# Fitting an antibody to the basic face of RelE/StbE

A loop tryptophan stood out among the many arginines and lysines of this site on the mRNA interferase RelE/StbE. Facing it was an antibody Fv, made of a heavy and a light variable domain.

Target sequence: MFQVDFTAAAETDLARPDKPIAQRVLKKLRWLAENFDLITPETLTGPWTNLLKLRVGDYRVLYSCDQDKQRIVVLFVRHRREVYK

Starting design: VH: EVQLVESGGGLVQPGGSLRLSCAASGFTFSSNEMNWVRQAPGKGLEWVGEIRSKSLDSTTHYAESVKGRFTISRDDSKNSLYLQMNSLKTEDTAVYYCARLAEGGPGGDDDYDYIGPWGQGTTVTVSS VL: DIVMTQTPLSLSVTPGQPASISCKSSQSVENMLEDNLLNWVLQKPGQSPQRLIYEASYRDSGVPDRFSGSGSGTDFTLKISRVEAEDVGVYYCMQYLELITFGQGTKLEIK

Folding the sequences together gives this model.
């Protein structure tokens, strides 16, 4: 089972949505950590190269994964309509 | 079970006003973006406007055809969505639906967010 | 506004045969995270609309696997591998990247 860690940015991002949305994100991340070896993660390109994307409702969790350490690091939690720079 | 029920439709003269309501149940209303969509007789679907979730400050956006005449609001304590329609025109004659349109993500684990039918609609007729 | 153009506007299909509906947007409906913010919606006769496909290619819960969505950017397709009588109605694509706009609709009929 993978360990899930959050950057300071990801923690800030999780504070913005309503608590029920934040709880859905955390529940989905728990599922991801328990099932990571069974899925093919969705990869990103461009400025997000080497990041992975998890879909949770209208939100996207951008994370990285270290298979050797069995560690998932959540970098951002963003709304799909949000403009990124 | 997710339900959306529109009400408040009726016959109104051009220049008149009408207020539509949408009662929501079966999901966390305050966390969801809500929309009004209309369909004129024999025509396609037309987006009317949106109101964002509480966490996005409940901001509103409108189709150009209704901007300045229609106002969307929400009361999260009552799980209710509203459409105030002013300066009505015959072109506003339609069935009005409330809906969750921009909801994304998988349907399996959290089905009440995706098994959200559109409402049944409420009919607004603008006629002399 | 992003204009959504559907072709054909009307389609008559023999039961058991495939159907294909095209949806083209005036500009990309892909966000910066590479999500294609496009849904397919069906309105059966006398009913409220229902979502079939979200984010271009994901079937909603309970939607039969004979329905599939594909495409990216500006060009999208809904395919029905074998049309059944219950599939009659009007199919709309809709984008939700910048505000929300619907295509004109494609009426599917059984011949």
């Amino acid at each position: 089972m993978f360990q899930v860690d959050f950057t300071a940015a990801a923690e800030t991002d999780l504070a913005r949505p309503d608590k029920p949305i934040a709880q859905r994100v955390l529940k989905k991340l728990r599922w991801l950590a328990e099932n990571f070896d069974l899925i093919t993660p969705e990869t990103l390109t461009g400025p997000w190269t080497n990041l992975l994307k998890l879909r949770v409702g209208d939100y996207r969790v951008l994370y990285s994964c270290d298979q050797d350490k069995q560690r998932i690091v959540v970098l951002f939690v963003r709304h799909r309509r949000e403009v990124y720079k | 079970e997710v339900q959306l029920v529109e009400s408040g439709g009726g016959l109104v003269q051009p220049g008149g006003s009408l207020r539509l309501s949408c009662a929501a149940s079966g999901f966390t209303f305050s966390s969801n973006e809500m929309n009004w969509v209309r369909q004129a007789p024999g025509k396609g679907l037309e987006w009317v406007g949106e109101i964002r979730s509480k966490s996005l400050d409940s901001t509103t956006h409108y189709a150009e055809s209704v901007k300045g005449r229609f106002t969307i609001s929400r009361d999260d304590s009552k799980n209710s969505l509203y459409l105030q329609m002013n300066s009505l025109k015959t072109e506003d004659t339609a069935v009005y639906y409330c809906a969750r349109l921009a909801e994304g993500g998988p349907g399996g684990d959290d089905d009440y967010d995706y098994i959200g039918p559109w409402g049944q609609g409420t009919t607004v007729t603008v006629s002399s | 506004d992003i204009v959504m153009t559907q072709t054909p506007l009307s389609l008559s299909v023999t039961p058991g045969q495939p159907a294909s509906i095209s949806c083209k947007s005036s500009q990309s409906v892909e966000n910066m995270l590479e999500d294609n913010l496009l849904n397919w919606v069906l309105q059966k006769p006398g009913q409220s609309p229902q979502r079939l496909i979200y984010e271009a290619s994901y079937r909603d819960s309970g939607v039969p696997d004979r329905f599939s969505g594909s495409g990216s950017g500006t060009d999208f397709t809904l395919k029905i591998s074998r049309v059944e009588a219950e599939d009659v109605g009007v199919y709309y694509c809709m984008q939700y990247l910048e505000l929300i706009t619907f295509g004109q609709g494609t009426k599917l009929e059984i011949k």

Every structure and binding outcome here was computed, and none was measured. Residues are numbered sequentially along each chain rather than by an antibody scheme, and binder residues are labelled heavy or light. Each variant was built from the best design so far, called the parent, and its edits were carried forward only if it improved on that parent.

## The light chain against the target's strands and loops

The light D35→L variant, built from the starting design, was predicted to be a far weaker binder. In CDR-L1, the aspartate had formed salt bridges with target K53, R55 and R60, a cluster of positive charges on the strands. With leucine, the antibody could not be placed on the target with confidence. Leucine is similar in size but uncharged, so it probably left that cluster without an important partner.

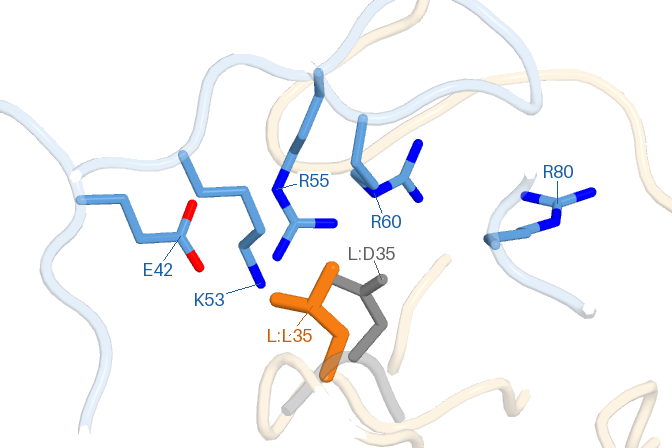
Light D35→L is laid onto the parent's pose near target K53, R55 and R60, with the old side chain gray, the new one orange and target residues blue. Each close-up shows one of several predicted models, with close polar atoms joined by dashes; a bond that most other predictions lack is treated as absent in the text.

The predicted effect of light E34→F on binding was negative. This neighbouring glutamate had hydrogen-bonded to both the backbone and the side chain of target T45, and the variant gave no reliable model of the complex. A phenyl ring cannot replace those bonds, which may explain the loss.

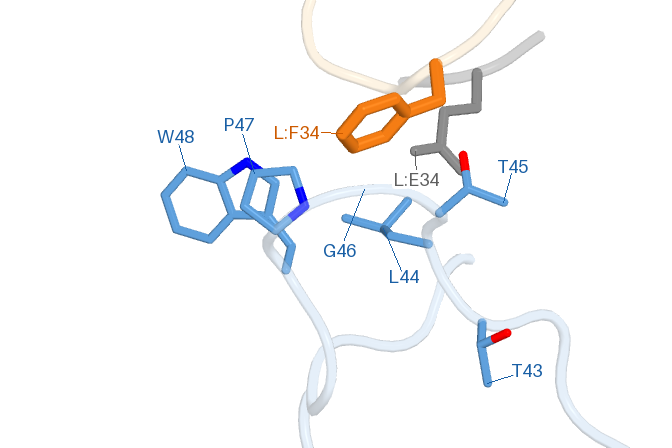
Light E34→F is shown beside the target stretch from T43 to W48.

As for light L33→Q, modelled binding stayed about where it was. The CDR-L1 leucine had rested against target W48, the loop tryptophan, along with R60, L62 and Y84. Glutamine kept only the packing on R60 and the backbone hydrogen bond to target K53. A new bond from light E34 to the backbone of target G46 may have offset the loss. Leucine stayed in the parent.

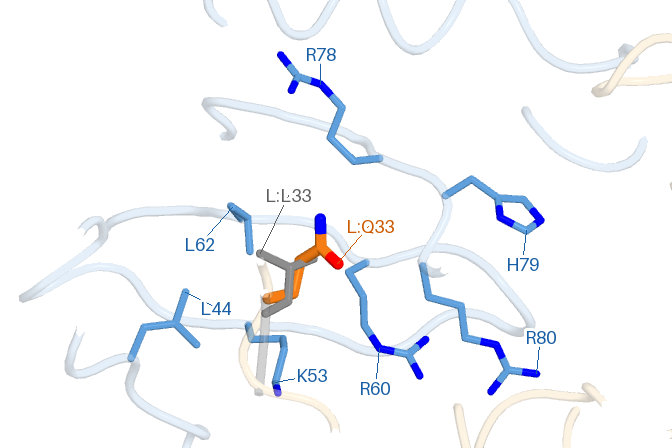
Light L33→Q is shown among target K53, R60, L62 and R78.

With light Y58→N, the binder was predicted to hold the target about as tightly. The CDR-L2 tyrosine had lain against target R55, which the shorter asparagine hardly reached, while heavy L56 picked up a contact with target H79. The ring seemed dispensable in this parent.

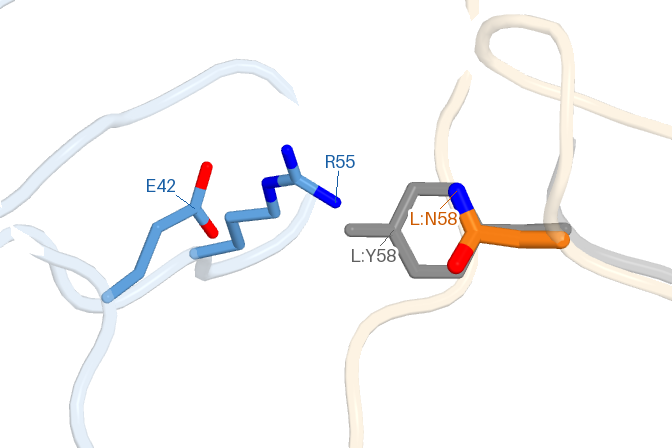
Light Y58→N is shown with target E42 and R55.

## CDR-H3 and the second loop of each chain

For heavy P106→D, the prediction was enhanced binding. The CDR-H3 proline had only grazed target K28 and R55. Aspartate formed a salt bridge with target R24 on a helix, packed against V56 and hydrogen-bonded to the backbone of G57. Light Y96 also gained contacts with target R80 and R81, although some packing was lost elsewhere. An acid probably suited these basic surroundings, and this variant became the parent.

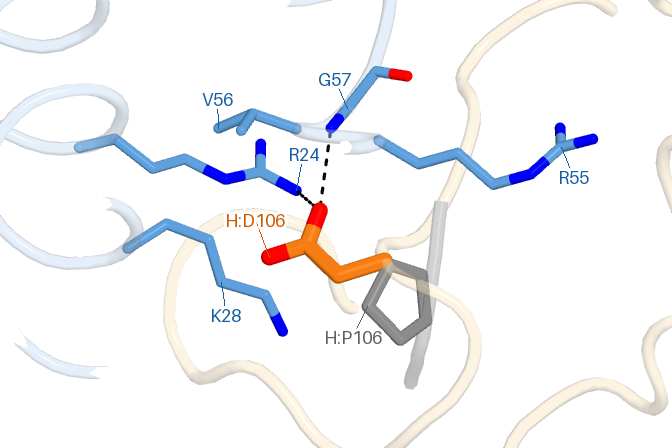
Heavy P106→D is shown with target R24, K28, V56 and G57.

Built from that new parent, the light E55→Y variant was computed to be a much weaker binder. The CDR-L2 glutamate had paired with target R55, R60 and R80, and with tyrosine no trustworthy binding arrangement emerged. As at light D35, an acid facing clustered positive charges had been removed. Lost charge was the likely cause, though the ring's bulk may have contributed.

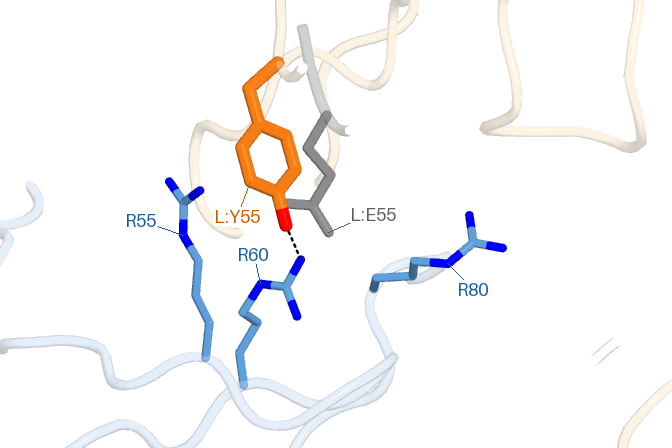
Light E55→Y is shown with target R55, R60 and R80.

The modelled effect of heavy S55→R was neutral. In CDR-H2, serine had touched target P17. Arginine kept that contact, hydrogen-bonded to target Y59 and formed a salt bridge with E82, but it also pressed against the like-charged R16. Light N31 and M32 lost hydrogen bonds as well. Gains and costs may have cancelled, a reminder that a busier side chain need not improve a design.

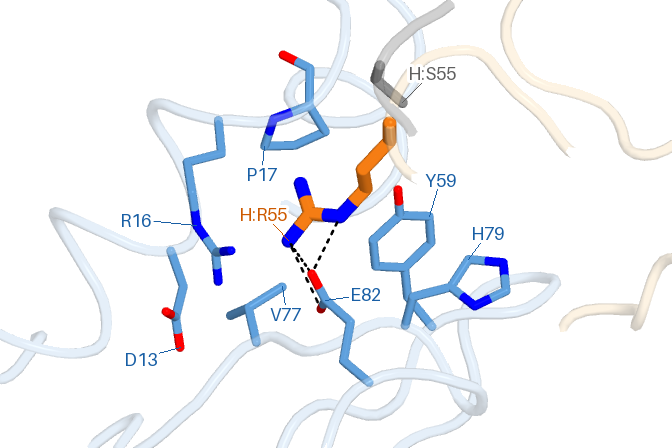
Heavy S55→R is shown with target R16, P17, Y59 and E82.

When it came to heavy D110→T, predicted binding held roughly steady. The CDR-H3 aspartate had formed a salt bridge with target R24, whereas threonine made no lasting contact. Heavy D106 now paired with the same arginine, so the older bridge was plausibly redundant.

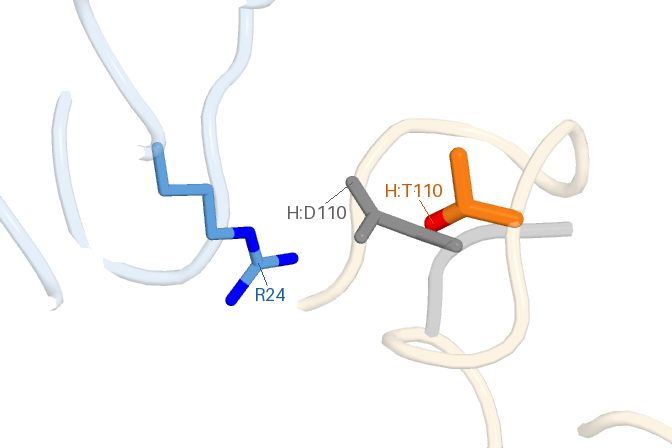
Heavy D110→T is shown with target R24.

With heavy G105→K, the binder appeared to bind just about as tightly in the prediction. Glycine had sat at the fringe of target R24, R55 and G57, and lysine merely brushed R55. Nearby, heavy A102 and G104 lost backbone hydrogen bonds while heavy G107 gained one to target K28. CDR-H3 seemed to accommodate the lysine by trading contacts.

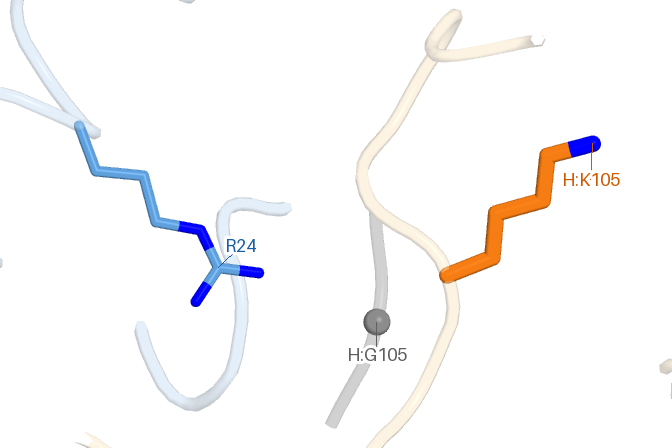
Heavy G105→K is shown near target R24.

## Around target W48, D18 and R80

Light L33→Q was tried again, now on the parent carrying heavy D106, and the prediction was reduced binding. Glutamine again kept the contacts with target K53 and R60 and gave up W48. This time light E34 gained no extra bond, and light E55 and heavy D110 each lost a contact. Those differences may explain the result only in part, but the cost of the edit evidently depended on its parent.

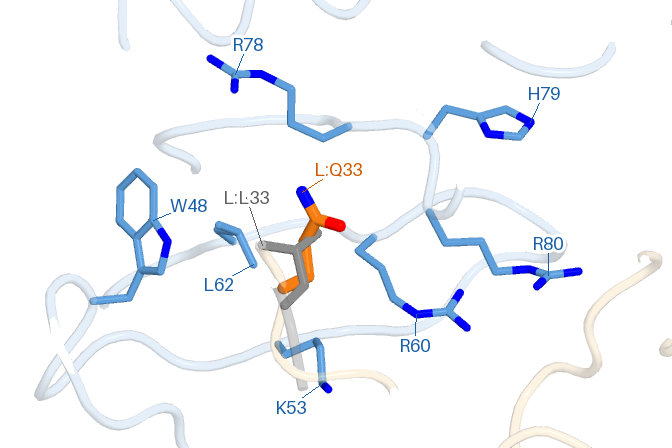
Light L33→Q is shown with target W48, K53, R60 and L62.

The heavy E103→Y variant was modelled as neither stronger nor weaker than the parent. This CDR-H3 glutamate had paired with target R24 at the start, but by now it only sat near the like-charged target D58. Tyrosine removed that apparent repulsion yet scarcely engaged the target, and light D35 came close to another acid, target E42. Relieving the one mismatch was apparently not enough.

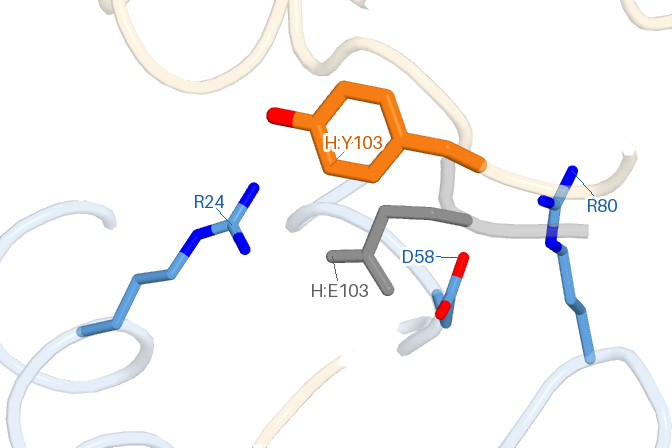
Heavy E103→Y is shown with target R24, D58 and R80.

The computed effect of heavy S30→R was neutral. The CDR-H1 serine had hardly reached target D18, while arginine lay against it and formed a salt bridge. The bridge from heavy D110 to target R24 was lost. Ion pairs often gain little over the hydration they replace, which may have been the case here.

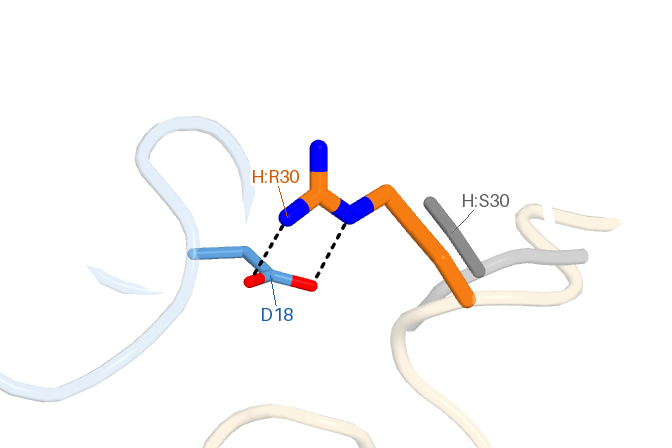
Heavy S30→R is shown with target D18.

As for light L37→D, expected binding stayed about the same. The CDR-L1 leucine had leaned on target R80, and aspartate found no stable partner despite the nearby arginines. Small contacts came and went elsewhere, and the leucine's packing appeared to matter little.

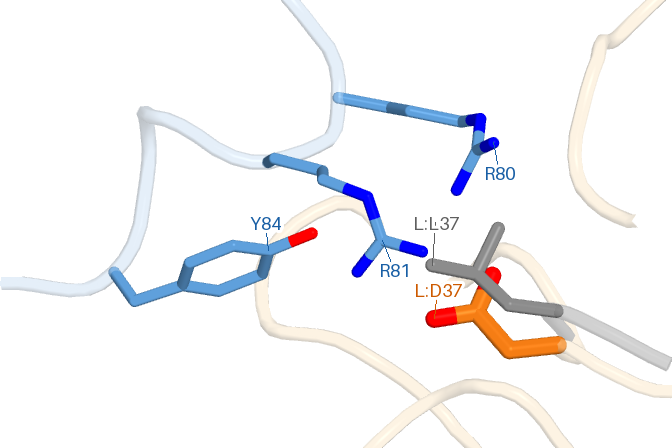
Light L37→D is shown with target R80, R81 and Y84.

With light L37→K, the binder was predicted to bind far less tightly. The parent's contact with target R80 gave way to a complex that could not be modelled with confidence. Since aspartate had been tolerated, losing leucine was an unlikely explanation. More probably, a long, positive side chain was unwelcome beside target R80 and R81.

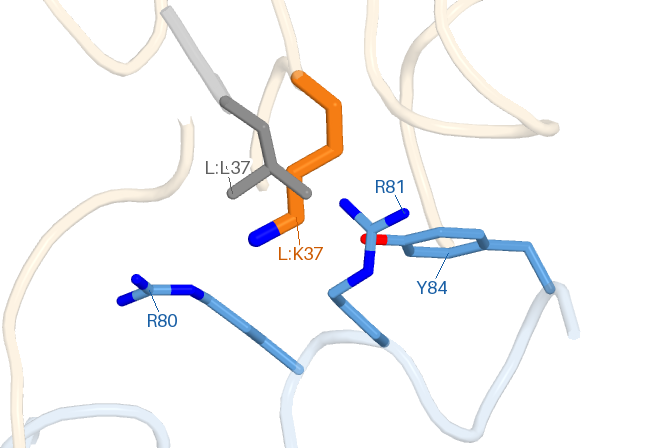
Light L37→K is shown with target R80, R81 and Y84.

## CDR-H3 beside target R55

For heavy G107→D, the prediction was stronger binding. Glycine had made no persistent contact. Aspartate formed a salt bridge with target R55, hydrogen-bonded to that residue's backbone through both its own side chain and backbone, and packed against L54 and R55. Its backbone also bonded to target K28, and heavy G105 paired backbones with target G57. The acid seemed to fasten the loop along the strand, and it joined heavy D106 in the parent.

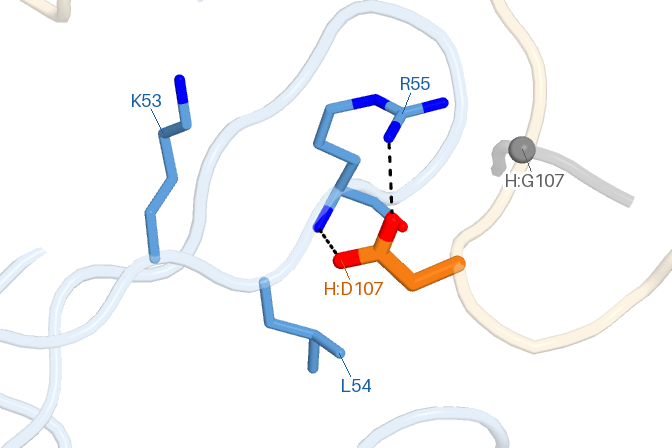
Heavy G107→D is shown with target K53, L54 and R55, with the old binder laid onto the new pose.

The heavy D107→P variant, built from this parent, was the weaker binder in the prediction. Proline kept none of the aspartate's contacts with target K28, L54 or R55. Heavy G105 also lost its backbone pairing, and heavy D106 its bridge to target R24. Proline has neither a charge nor a backbone NH, and it restricts loop shape, so any of these could have contributed. Aspartate was retained.

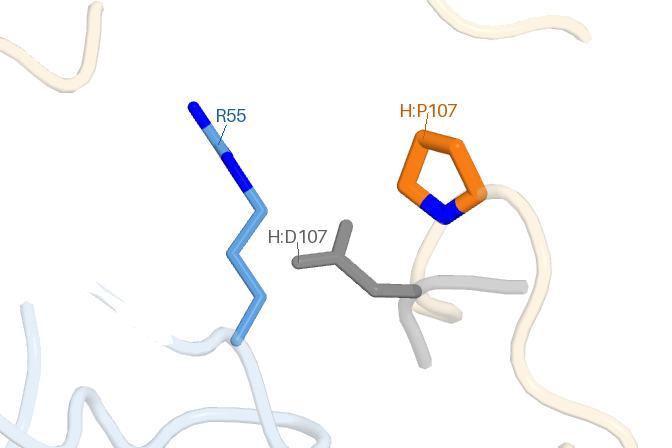
Heavy D107→P is shown with target R55, with the old binder laid onto the new pose.

## The target stretch from R78 to R81

The predicted effect of heavy L56→F was positive. Both side chains at this CDR-H2 position packed against target H79, and an aromatic ring may fit a histidine better. The contacts did not clearly explain the gain, however: heavy R52 gained packing on target R81, but light E55 and Y96 lost polar contacts in the same region. The phenylalanine was carried forward.

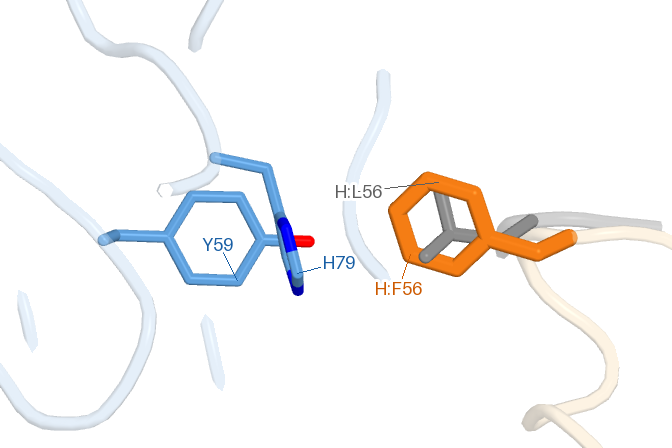
Heavy L56→F is shown with target Y59 and H79.

When it came to heavy A102→L / heavy G104→S / light M32→K / light L33→F, modelled binding got better. The old residues at heavy 102, heavy 104 and light 32 had only skimmed the target. Heavy L102 now packed on target R81 and made a backbone hydrogen bond to R80, while heavy S104 bonded to target R24 and R80 and lay against G57.

Light K32 bonded through its backbone to target W48, though its charge sat near target R78. Light F33 kept the leucine's contacts with target W48, K53, R60 and L62 and extended to R78 and R80. Light E55 also regained its bridge to target R80. The edits were kept together, and none could be credited alone.

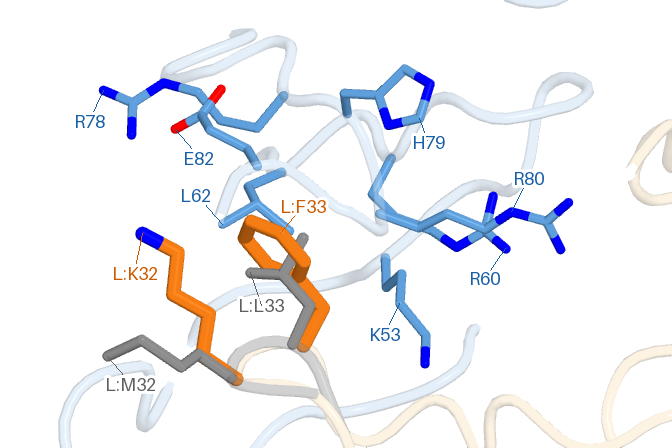
Light L33→F / light M32→K is shown with target K53, R60, L62, R78 and R80.

## The whole interface

The best design carried heavy L56→F / A102→L / G104→S / P106→D / G107→D and light M32→K / L33→F. It was predicted to bind far better than the starting design, with a confidently modelled interface.

Final design: VH: EVQLVESGGGLVQPGGSLRLSCAASGFTFSSNEMNWVRQAPGKGLEWVGEIRSKSFDSTTHYAESVKGRFTISRDDSKNSLYLQMNSLKTEDTAVYYCARLLESGDDGDDDYDYIGPWGQGTTVTVSS VL: DIVMTQTPLSLSVTPGQPASISCKSSQSVENKFEDNLLNWVLQKPGQSPQRLIYEASYRDSGVPDRFSGSGSGTDFTLKISRVEAEDVGVYYCMQYLELITFGQGTKLEIK

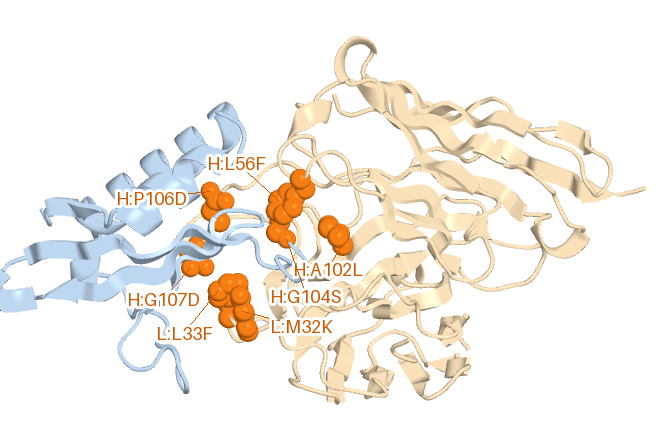
The whole final complex is shown with the target pale blue, the binder pale orange and side chains that differ from the start as orange spheres.

Above all, the predictions favored acids placed directly against the target's basic residues. Light D35 and E55 served the cluster of target K53, R55, R60 and R80. Heavy D106 and D107 each combined a salt bridge, to target R24 and R55 respectively, with hydrogen bonds to the target backbone. Light E34 supplied a polar partner for target T45.

They also favored phenylalanine at heavy 56, against target H79. A large nonpolar residue at light 33 appeared to suit target W48 and L62, although phenylalanine there was tested only together with heavy L102, heavy S104 and light K32. The single edits at heavy 30, 55, 103, 105 and 110 and at light 58 made little difference, even when they added a salt bridge.

The predictions disfavored hydrophobic or aromatic replacements for the acids at light 34, 35 and 55, proline at heavy 107 and, in one parent, glutamine at light 33. They also weighed heavily against lysine at light 37, beside target R80 and R81.